The binder covered a patch of an antibiotic biosynthesis monooxygenase from a Planctomycetota bacterium, where a largely hydrophobic helical face met a short loop and a strand of alternating charged and nonpolar side chains. The binder was an antibody Fv, with a heavy chain (HC) and a light chain (LC). All structures and outcomes here were model predictions, and experiments might show something different.

Target sequence: MRIIIAEMKAAPGKRAQLIDLLNGMLEPSRMEPGCISYRYFFSSEDPDLVHFYEQWQNQAAIDEHFASDHFRDLGVRIPDLIISGPDIRIYDAAPVEPAIS

Starting design: VH: DVQLQESGPSLVKPSQTLSLTCSVTGDSVSSGYWSWIRKFPGNRLEYMGFVDSNGYTFYNPSLKSRISITRDTSKNQYYLDLNSVTTEDTATYYCANEDLEYWGQGTLVTVSA VL: DIVLTQSPATLSVTPGNSVSLSCRASQSVSIMLHWYQQKSHESPRLLIKYVPFRVSGIPSRFSGSGSGTDFTLSINSVETEDFGMYFCQQSYEEPLTFGGGTKLEIK

Predicted structure:
């Protein structure tokens, strides 16, 4: 399983437009066969700071996501809506059994 | 804004140690990764390595045990030491932040007898 | 190490025309491919951080495309200030590596 963590900061006055763009990514990305989960959050300490959390089955699924039309559209439109990022990190991850006490 | 500036000698003799300082303003060397890159005559760029917030280092295998990257958080500086230099180490040396987004101006170091 | 091969080595263009610069990786680097401009006596300037994402403040005439092994930097309607060296760089695995560069020059 692969985890993508991405951060970006909305440009002044662009938060609503950024939300509209990012909301448009949700359903198309979740419908991809290799998508396990796909969602974003705003920081409680910085209302313009967006944090994406994504889970993908493997690297092949991520590669298909990055080649998709919705991801390409994101790449064209997002630079005018943010002042920093996206800062993207990809982790290879597996669930571990939680300790029970 | 983050600013980086290299300083050190511009001329080093073969077999000596090349030592450079990067001074950082607008960010702290106690967080993130801090890199050294060099550009040879003929425009070839080589990533040399980094030091991170915990003092962990990565060094390009091409440089092996010749390279050392250290930091001083109290001065907000980090350093490059390259041992046993030859004329093939003549290059412009750059310091840069983690994502290689902010670079210093670069300093030309010539290795010559 | 991942080898990045840039082509052409030199590209001559009349201002106002559009160009495309190629970068090919020896193995997949996903979208962990970045583009820099370097003019004489200047440090590298980051244009694209993770294809296709243009860095804030970079003119919209610059765009990046591709994924995996084949990448393109496009410059629509080249301006006189755009002449210089262009490098691709991968951050998929250590050591980070750079392409050999493409020189963009006035025709």
């Amino acid at each position: 399983m692969r985890i993508i963590i991405a951060e970006m900061k909305a440009a002044p006055g662009k938060r609503a437009q950024l939300i509209d763009l990012l909301n448009g990514m949700l359903e198309p990305s979740r419908m991809e066969p290799g998508c396990i989960s796909y969602r974003y959050f705003f920081s409680s300490e910085d209302p313009d700071l967006v944090h994406f959390y994504e889970q993908w089955q493997n690297q092949a699924a991520i590669d298909e996501h990055f080649a998709s039309d919705h991801f390409r559209d994101l790449g064209v439109r997002i630079p005018d809506l943010i002042i920093s990022g996206p800062d993207i990190r990809i982790y290879d991850a597996a669930p571990v059994e939680p300790a029970i006490s | 804004d983050v600013q980086l500036q290299e300083s050190g000698p511009s001329l080093v003799k073969p077999s000596q140690t090349l030592s450079l300082t990067c001074s950082v303003t607008g960010d702290s060397v106690s967080s993130g990764y801090w890199s050294w890159i060099r550009k040879f005559p003929g425009n070839r760029l080589e990533y040399m390595g980094f030091v991170d917030s915990n003092g962990y280092t990565f060094y390009n295998p091409s440089l092996k045990s010749r390279i050392s990257i250290t930091r001083d958080t109290s001065k907000n500086q980090y350093y490059l030491d390259l041992n046993s230099v030859t004329t093939e180490d003549t290059a412009t040396y750059y310091c840069a932040n983690e994502d290689l987004e902010y670079w210093g101006q670069g300093t030309l170091v010539t290795v010559s007898a | 190490d991942i080898v990045l091969t840039q082509s052409p080595a030199t590209l001559s263009v009349t201002p106002g025309n559009s160009v495309s610069l190629s970068c090919r990786a020896s193995q997949s680097v996903s979208i962990m491919l970045h583009w820099y401009q370097q003019k004489s006596h200047e440090s590298p300037r980051l244009l694209i951080k993770y294809v296709p994402f243009r860095v804030s403040g970079i003119p919209s005439r610059f765009s990046g495309s591709g994924s995996g092994t084949d990448f393109t930097l496009s410059i629509n309607s080249v301006e006189t200030e755009d002449f210089g060296m262009y490098f691709c760089q991968q951050s998929y695995e250590e050591p980070l590596t750079f392409g050999g560069g493409t020189k963009l020059e006035i025709k």

Numbering ran sequentially along each chain and followed no antibody scheme. Binder residues carry HC or LC below, and residues without a chain label belong to the target.

At the start, LC CDR2 supplied most of the contacts. LC Phe53 lay against the target's Phe71, Leu74, Gly75, Ile78, Pro86 and Ile88, with LC Pro52 beside it and LC Tyr50 on the strand. LC Arg54 paired with Asp80, and LC Ser56 rested on Ile83. In CDR1, LC Ile31 touched Phe66 and Phe71, and LC Met32 touched Ile90. The strand's charges were met by framework residue LC Lys49 at Asp87 and by HC Glu98 at Arg89, while HC Asp99 sat close to the like-charged Asp87.

### Variant 1: LC Y50F

LC Y50F, in CDR2, was predicted to be beneficial. The tyrosine had packed against Ile88 and hydrogen bonded to its backbone. Phenylalanine gave up that bond but lay against both Asp87 and Ile88, while LC Pro52 slipped back from Phe71 and Gly75. A hydroxyl has to shed water to enter an interface, so its hydrogen bond may have been worth less than a well-seated plain ring. This variant became the working design.

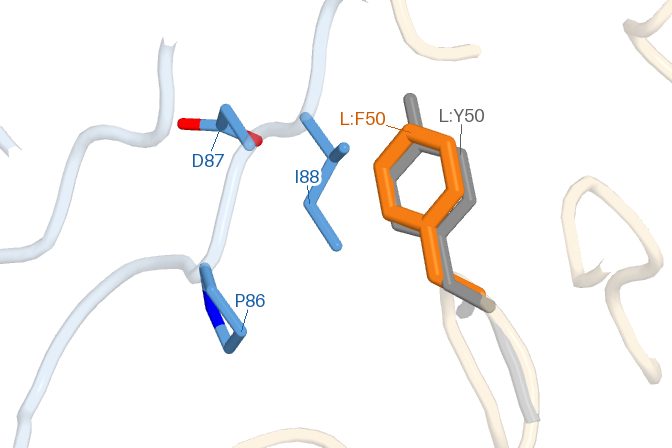
LC Y50F beside Pro86, Asp87 and Ile88, with the old side chain in gray, the new one in orange and target residues in blue. Dashes in these pictures mark polar contacts in a single prediction; the discussion ignores those that don't recur across predictions.

### Variant 2: HC D99T and LC R54K

With HC D99T and LC R54K together, the Fv was expected to be a weaker binder. In the working design, HC Asp99 of CDR3 had a salt bridge to Arg89 as well as its awkward approach to Asp87. Threonine removed both and only grazed Asp87. LC Arg54 had packed on Pro79 and paired with Asp80, whereas lysine lost the pairing and scarcely reached Pro79.

Lysine kept the charge, but it lacks arginine's length and broad guanidinium group. The two lost salt bridges were a plausible cause, though their shares could not be separated. Neither mutation was kept.

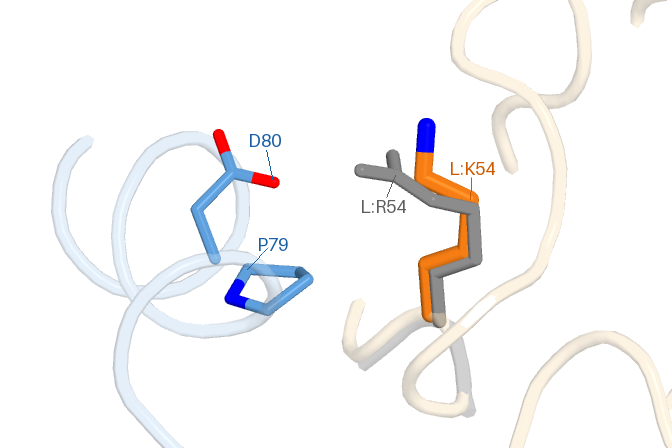
LC R54K with the target's Pro79 and Asp80.

### Variant 3: LC F50Y/F53T

LC F50Y/F53T was predicted to impair binding severely. The model could no longer place the Fv reliably, so there were no new contacts to interpret. Tyrosine at LC 50 had supported a complex in the starting design, which cast suspicion mainly on F53T. A small, polar threonine could hardly replace a ring that had touched six target residues across the helix, loop and strand. The working design was unchanged.

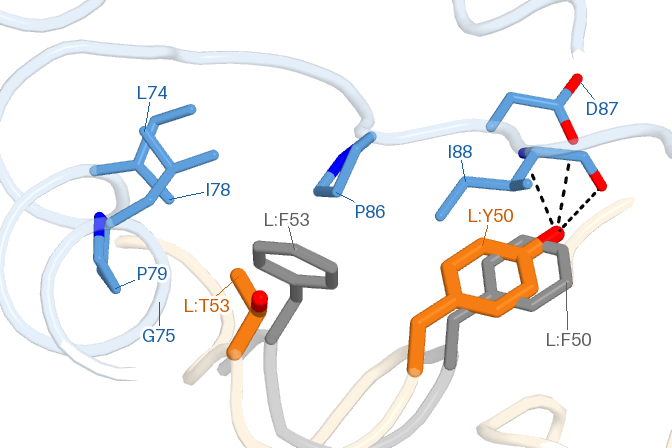
LC F50Y/F53T with target residues including Leu74, Ile78, Pro86, Asp87 and Ile88.

### Variant 4: LC P52L

The variant carrying LC P52L was more likely to bind, by the model. Proline at this CDR2 position had been only brushing Phe71 and Gly75, and leucine packed properly against Phe71. Its longer hydrophobic side chain probably closed a gap over the helix, although removing proline could also have relaxed the loop. The gain came even though LC Phe53 lost touch with Leu74 and Ile88. The mutation was carried forward.

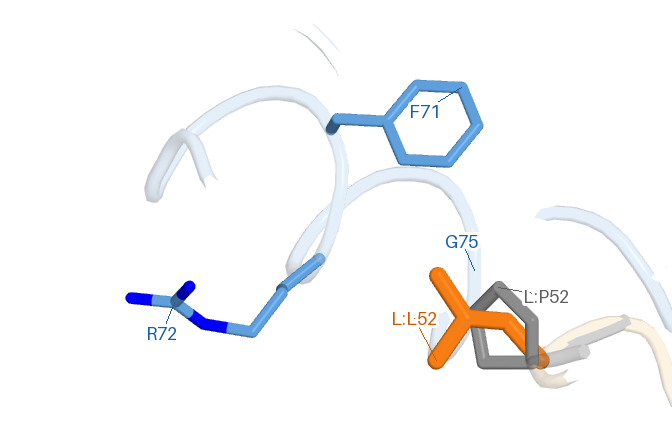
LC P52L next to the target's Phe71, Arg72 and Gly75.

### Variant 5: HC D99K and LC M32F

Combining HC D99K with LC M32F was predicted to improve binding. The aspartate had been attracted by Arg89 and repelled by Asp87. Lysine gave up the Arg89 bridge, but packed against Asp87 and formed a salt bridge with it, while HC Glu98 remained to serve Arg89. In LC CDR1, phenylalanine took over methionine's contact with Ile90, offering a broader and more rigid surface.

The charge reversal was the more visible change, but neither mutation was tested alone. Both entered the working design.

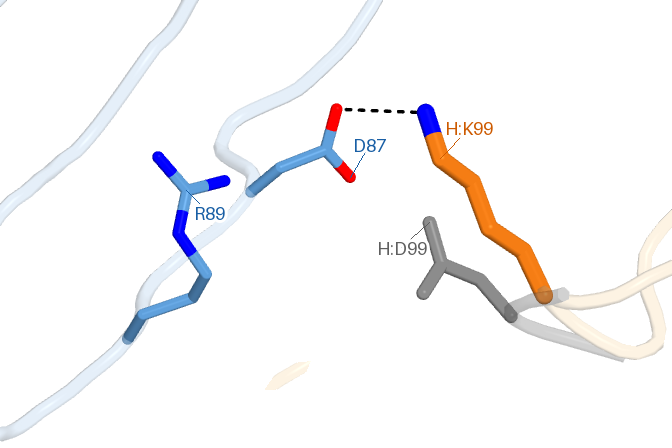
HC D99K with the target's Asp87 and Arg89.

### Variant 6: LC S91D

LC S91D was predicted to be neutral. Neither serine nor aspartate at this CDR3 position made a lasting contact with the target, so the added charge had no evident partner. The working design kept serine.

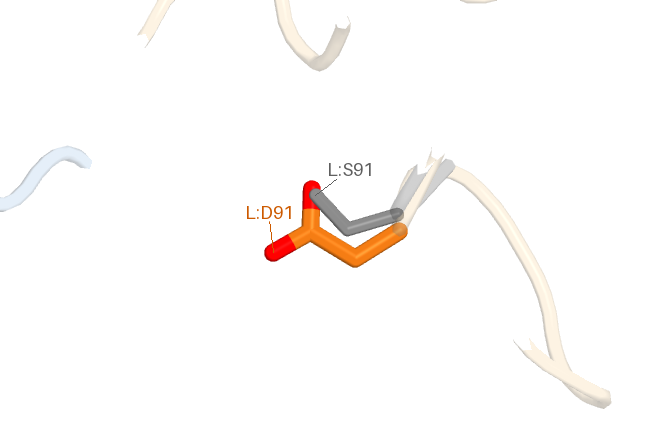
LC S91D, with no target residue near enough to be drawn.

### Variant 7: LC F32R/K49L/F50L/R54Y

LC F32R/K49L/F50L/R54Y was far inferior by the score, and no dependable bound arrangement emerged. All four original residues had been in contact with the target. LC Phe32 had covered Ile90, LC Phe50 had lain along Pro86, Asp87 and Ile88, and LC Lys49 and LC Arg54 had paired with Asp87 and Asp80, respectively.

The mutations removed two positive charges from acidic partners, shrank an aromatic contact and put a charge where a hydrophobic contact had been. Any of these could have hurt, and the set was discarded.

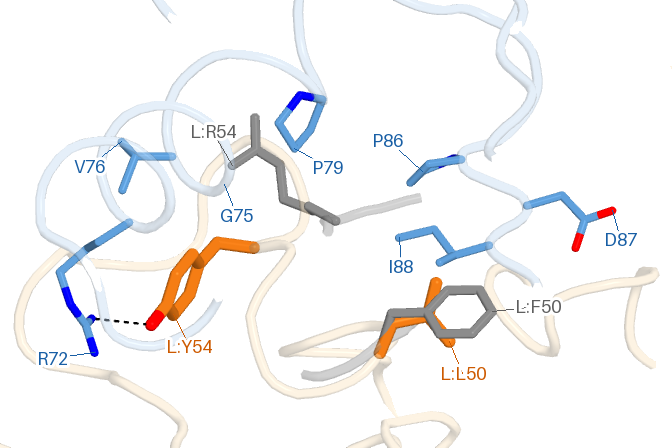
LC F50L/R54Y with target residues including Pro79, Pro86, Asp87 and Ile88.

### Variant 8: HC S31R/Y33E and LC L33V/V51A

HC S31R/Y33E with LC L33V/V51A gave a variant that was superior by the score. None of these positions, in HC CDR1 and LC CDR1 and CDR2, touched the target consistently before or after. Elsewhere, LC Leu52 gained contact with Gly75, and LC Ser30 lost a hydrogen bond to Gln59.

The smaller LC side chains may have let neighboring contact residues settle differently, but the contacts did not really explain the gain or single out a mutation. All four were carried forward.

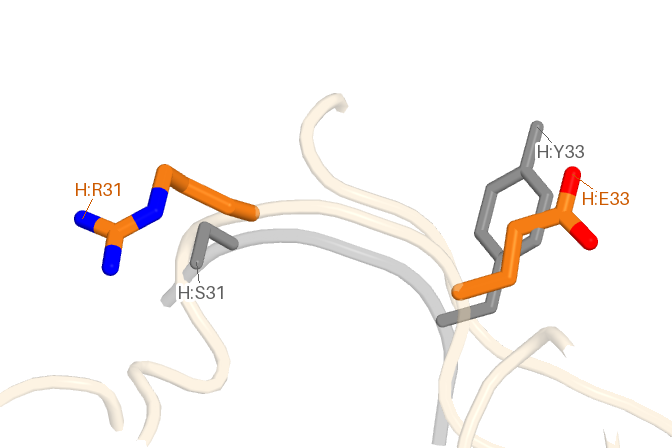
HC S31R/Y33E, with no target residue close enough to show.

### Variant 9: LC S91D

Tried on the updated working design, LC S91D left predicted binding essentially unchanged. The position still had no stable target contact with either side chain, and aspartate was again left out.

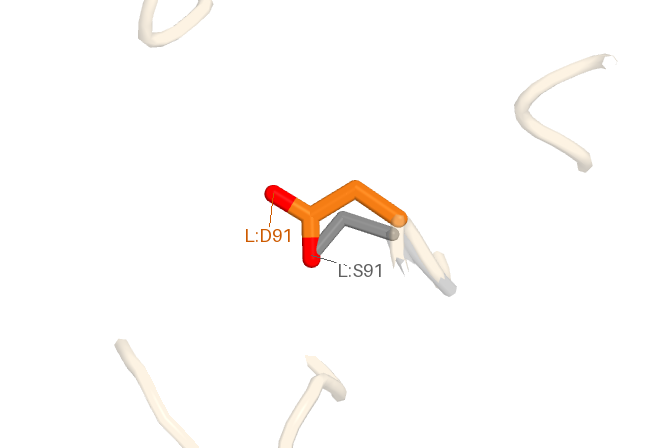
LC S91D, with no target residue within drawing range.

### Variant 10: LC Y92F

LC Y92F was about as likely to bind as the working design, by the model. This removed a tyrosine hydroxyl just as LC Y50F had, but here in CDR3 neither ring engaged the target steadily. Tyrosine stayed.

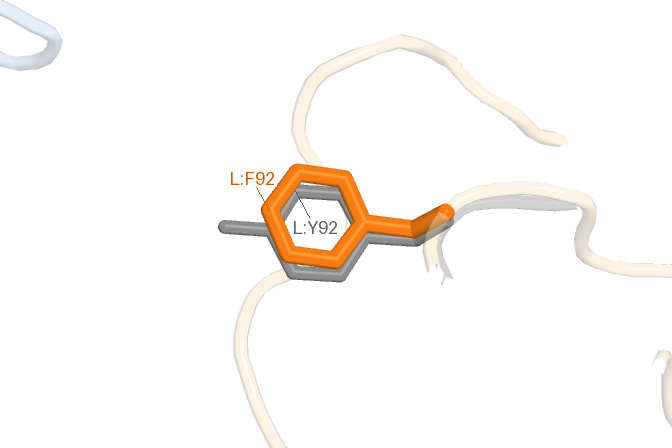
LC Y92F, with no target residue near enough to appear.

### Variant 11: LC E93D

The effect of LC E93D was predicted to be neutral. Shortening this acidic CDR3 side chain preserved its charge, and neither form held a target contact. LC Phe32 picked up a contact with Ile88, without a discernible benefit. The mutation was not adopted.

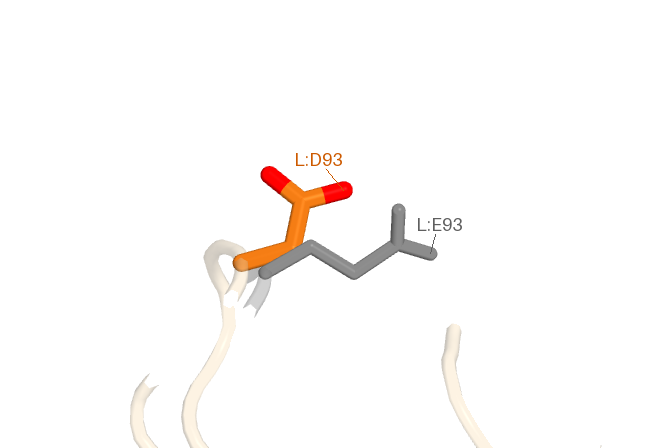
LC E93D, with no target residue close enough to be included.

### Variant 12: HC Y56K

HC Y56K was expected to make the Fv neither a stronger nor a weaker binder. Replacing an aromatic ring with a positive charge was a substantial chemical change, but both side chains at this CDR2 position stayed clear of the interface. The working design retained tyrosine.

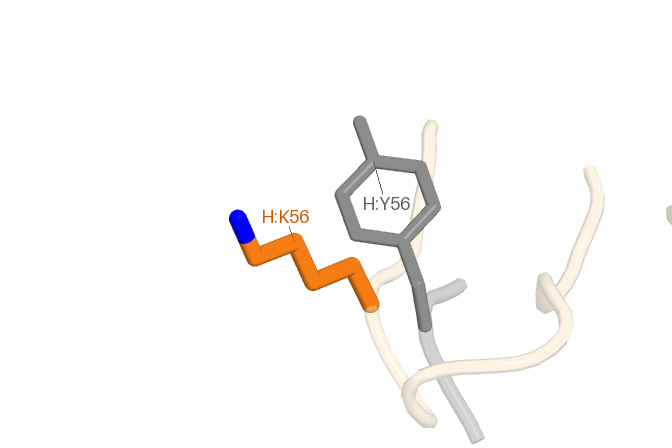
HC Y56K, with no target residue nearby to draw.

### Variant 13: LC F32L/S56D

LC F32L/S56D was predicted to be deleterious. Leucine at LC 32 failed to hold the Ile90 contact that both methionine and phenylalanine had made, perhaps for lack of reach. At LC 56, serine had sat against Ile83, while aspartate only skimmed Ile82 and Ile83. A carboxylate is costly to desolvate and gains little from isoleucines. Either change could have explained the decline, and both were dropped.

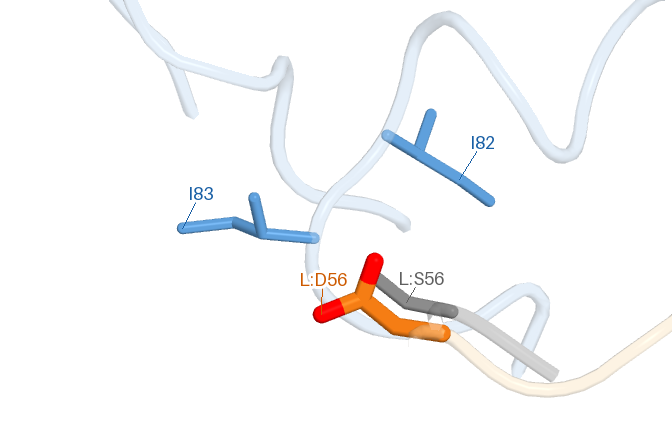
LC S56D beside the target's Ile82 and Ile83.

### Variant 14: LC L52H

With LC L52H, the Fv was less likely to bind, by the model. Histidine still touched Phe71 but lost leucine's contact with Gly75, and LC Phe53 regained Leu74 without making up the difference. The flat, polar imidazole probably suited this nonpolar stretch of helix less well. Leucine, which had now outperformed both proline and histidine, was kept.

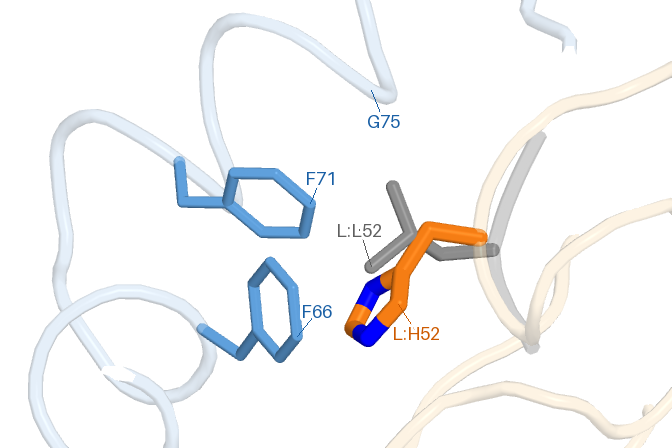
LC L52H with the target's Phe66, Phe71 and Gly75.

### Variant 15: HC K99R and LC F50M

HC K99R together with LC F50M was predicted to impair binding greatly. Arginine preserved the packing and salt bridge with Asp87, but also brought its positive charge close to Arg89. Methionine at LC 50 touched Pro86 and Ile88 and lost the ring's contact with Asp87.

Repulsion from Arg89 and the loss of a rigid, flat surface on the strand were both plausible causes, and this pair could not distinguish them. Neither mutation was retained.

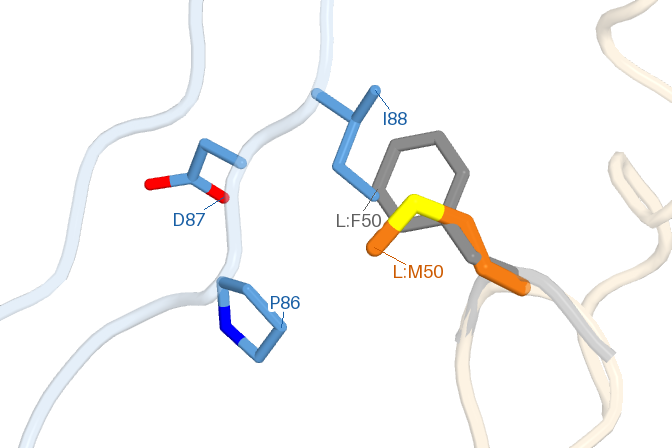
LC F50M against the target's Pro86, Asp87 and Ile88.

### Variant 16: LC F53L

LC F53L was expected to be a much weaker binder. Leucine kept the contacts with Phe71 and Pro86 but no longer reached Gly75 or Ile78. The disturbance spread: LC Ile31 came off Phe71, LC Leu52 came off Gly75, and LC Arg54 lost its salt bridge to Asp80. New hydrogen bonds from LC Ser30 to Gln59 and from LC Ser56 to the Pro79 backbone did not compensate.

This single mutation suggested that hydrophobicity alone was insufficient, and that the full ring helped seat the surrounding residues. Phenylalanine stayed.

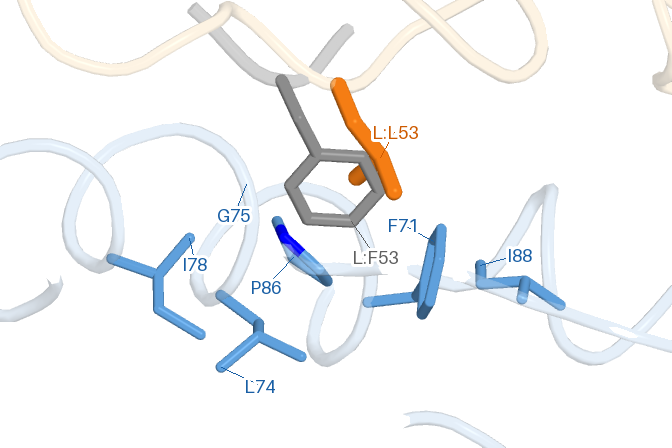
LC F53L among the target's Phe71, Leu74, Gly75, Ile78, Pro86 and Ile88.

### The resulting design

The best design overall was variant 8, which carried HC S31R/Y33E/D99K and LC M32F/L33V/Y50F/V51A/P52L. It was predicted to bind far better than the starting design, and its interface was modelled with confidence.

Final design: VH: DVQLQESGPSLVKPSQTLSLTCSVTGDSVSRGEWSWIRKFPGNRLEYMGFVDSNGYTFYNPSLKSRISITRDTSKNQYYLDLNSVTTEDTATYYCANEKLEYWGQGTLVTVSA VL: DIVLTQSPATLSVTPGNSVSLSCRASQSVSIFVHWYQQKSHESPRLLIKFALFRVSGIPSRFSGSGSGTDFTLSINSVETEDFGMYFCQQSYEEPLTFGGGTKLEIK

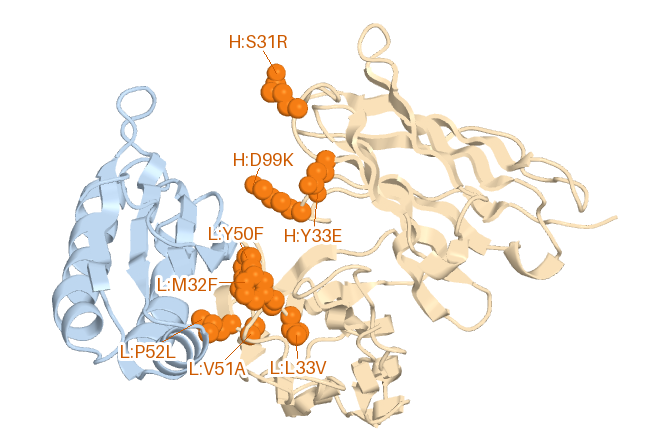
The whole final complex, with the target in pale blue, the binder in pale orange and side chains that differ from the start as orange spheres.

### What the target wanted

The predictions favored a hydrophobic core built on LC CDR2. The clearest preferences were phenylalanine at LC 53, spanning Phe71, Gly75, Ile78 and Pro86, leucine at LC 52 over the helix, and phenylalanine at LC 50 along Asp87 and Ile88. LC Ile31 on Phe66 and Phe71, LC Phe32 on Ile90 and a small, uncharged LC Ser56 on Ile83 extended that surface, though none was tested in isolation.

Around the core, the favored design matched each target charge: LC Lys49 and HC Lys99 with Asp87, HC Glu98 with Arg89, and LC Arg54 with Asp80. Because Asp87 and Arg89 lay close together, HC 99 seemed to need a side chain that could reach the first without crowding the second, as lysine did.

The predictions argued against shrinking LC Phe53 or putting histidine at LC 52. From combined mutations, they also cautioned against giving up the rings at LC 32 and LC 50, placing an acid by Ile83, or treating lysine and arginine as interchangeable. The mutations tried in LC CDR3 and HC CDR2, away from the contact surface, made little predicted difference.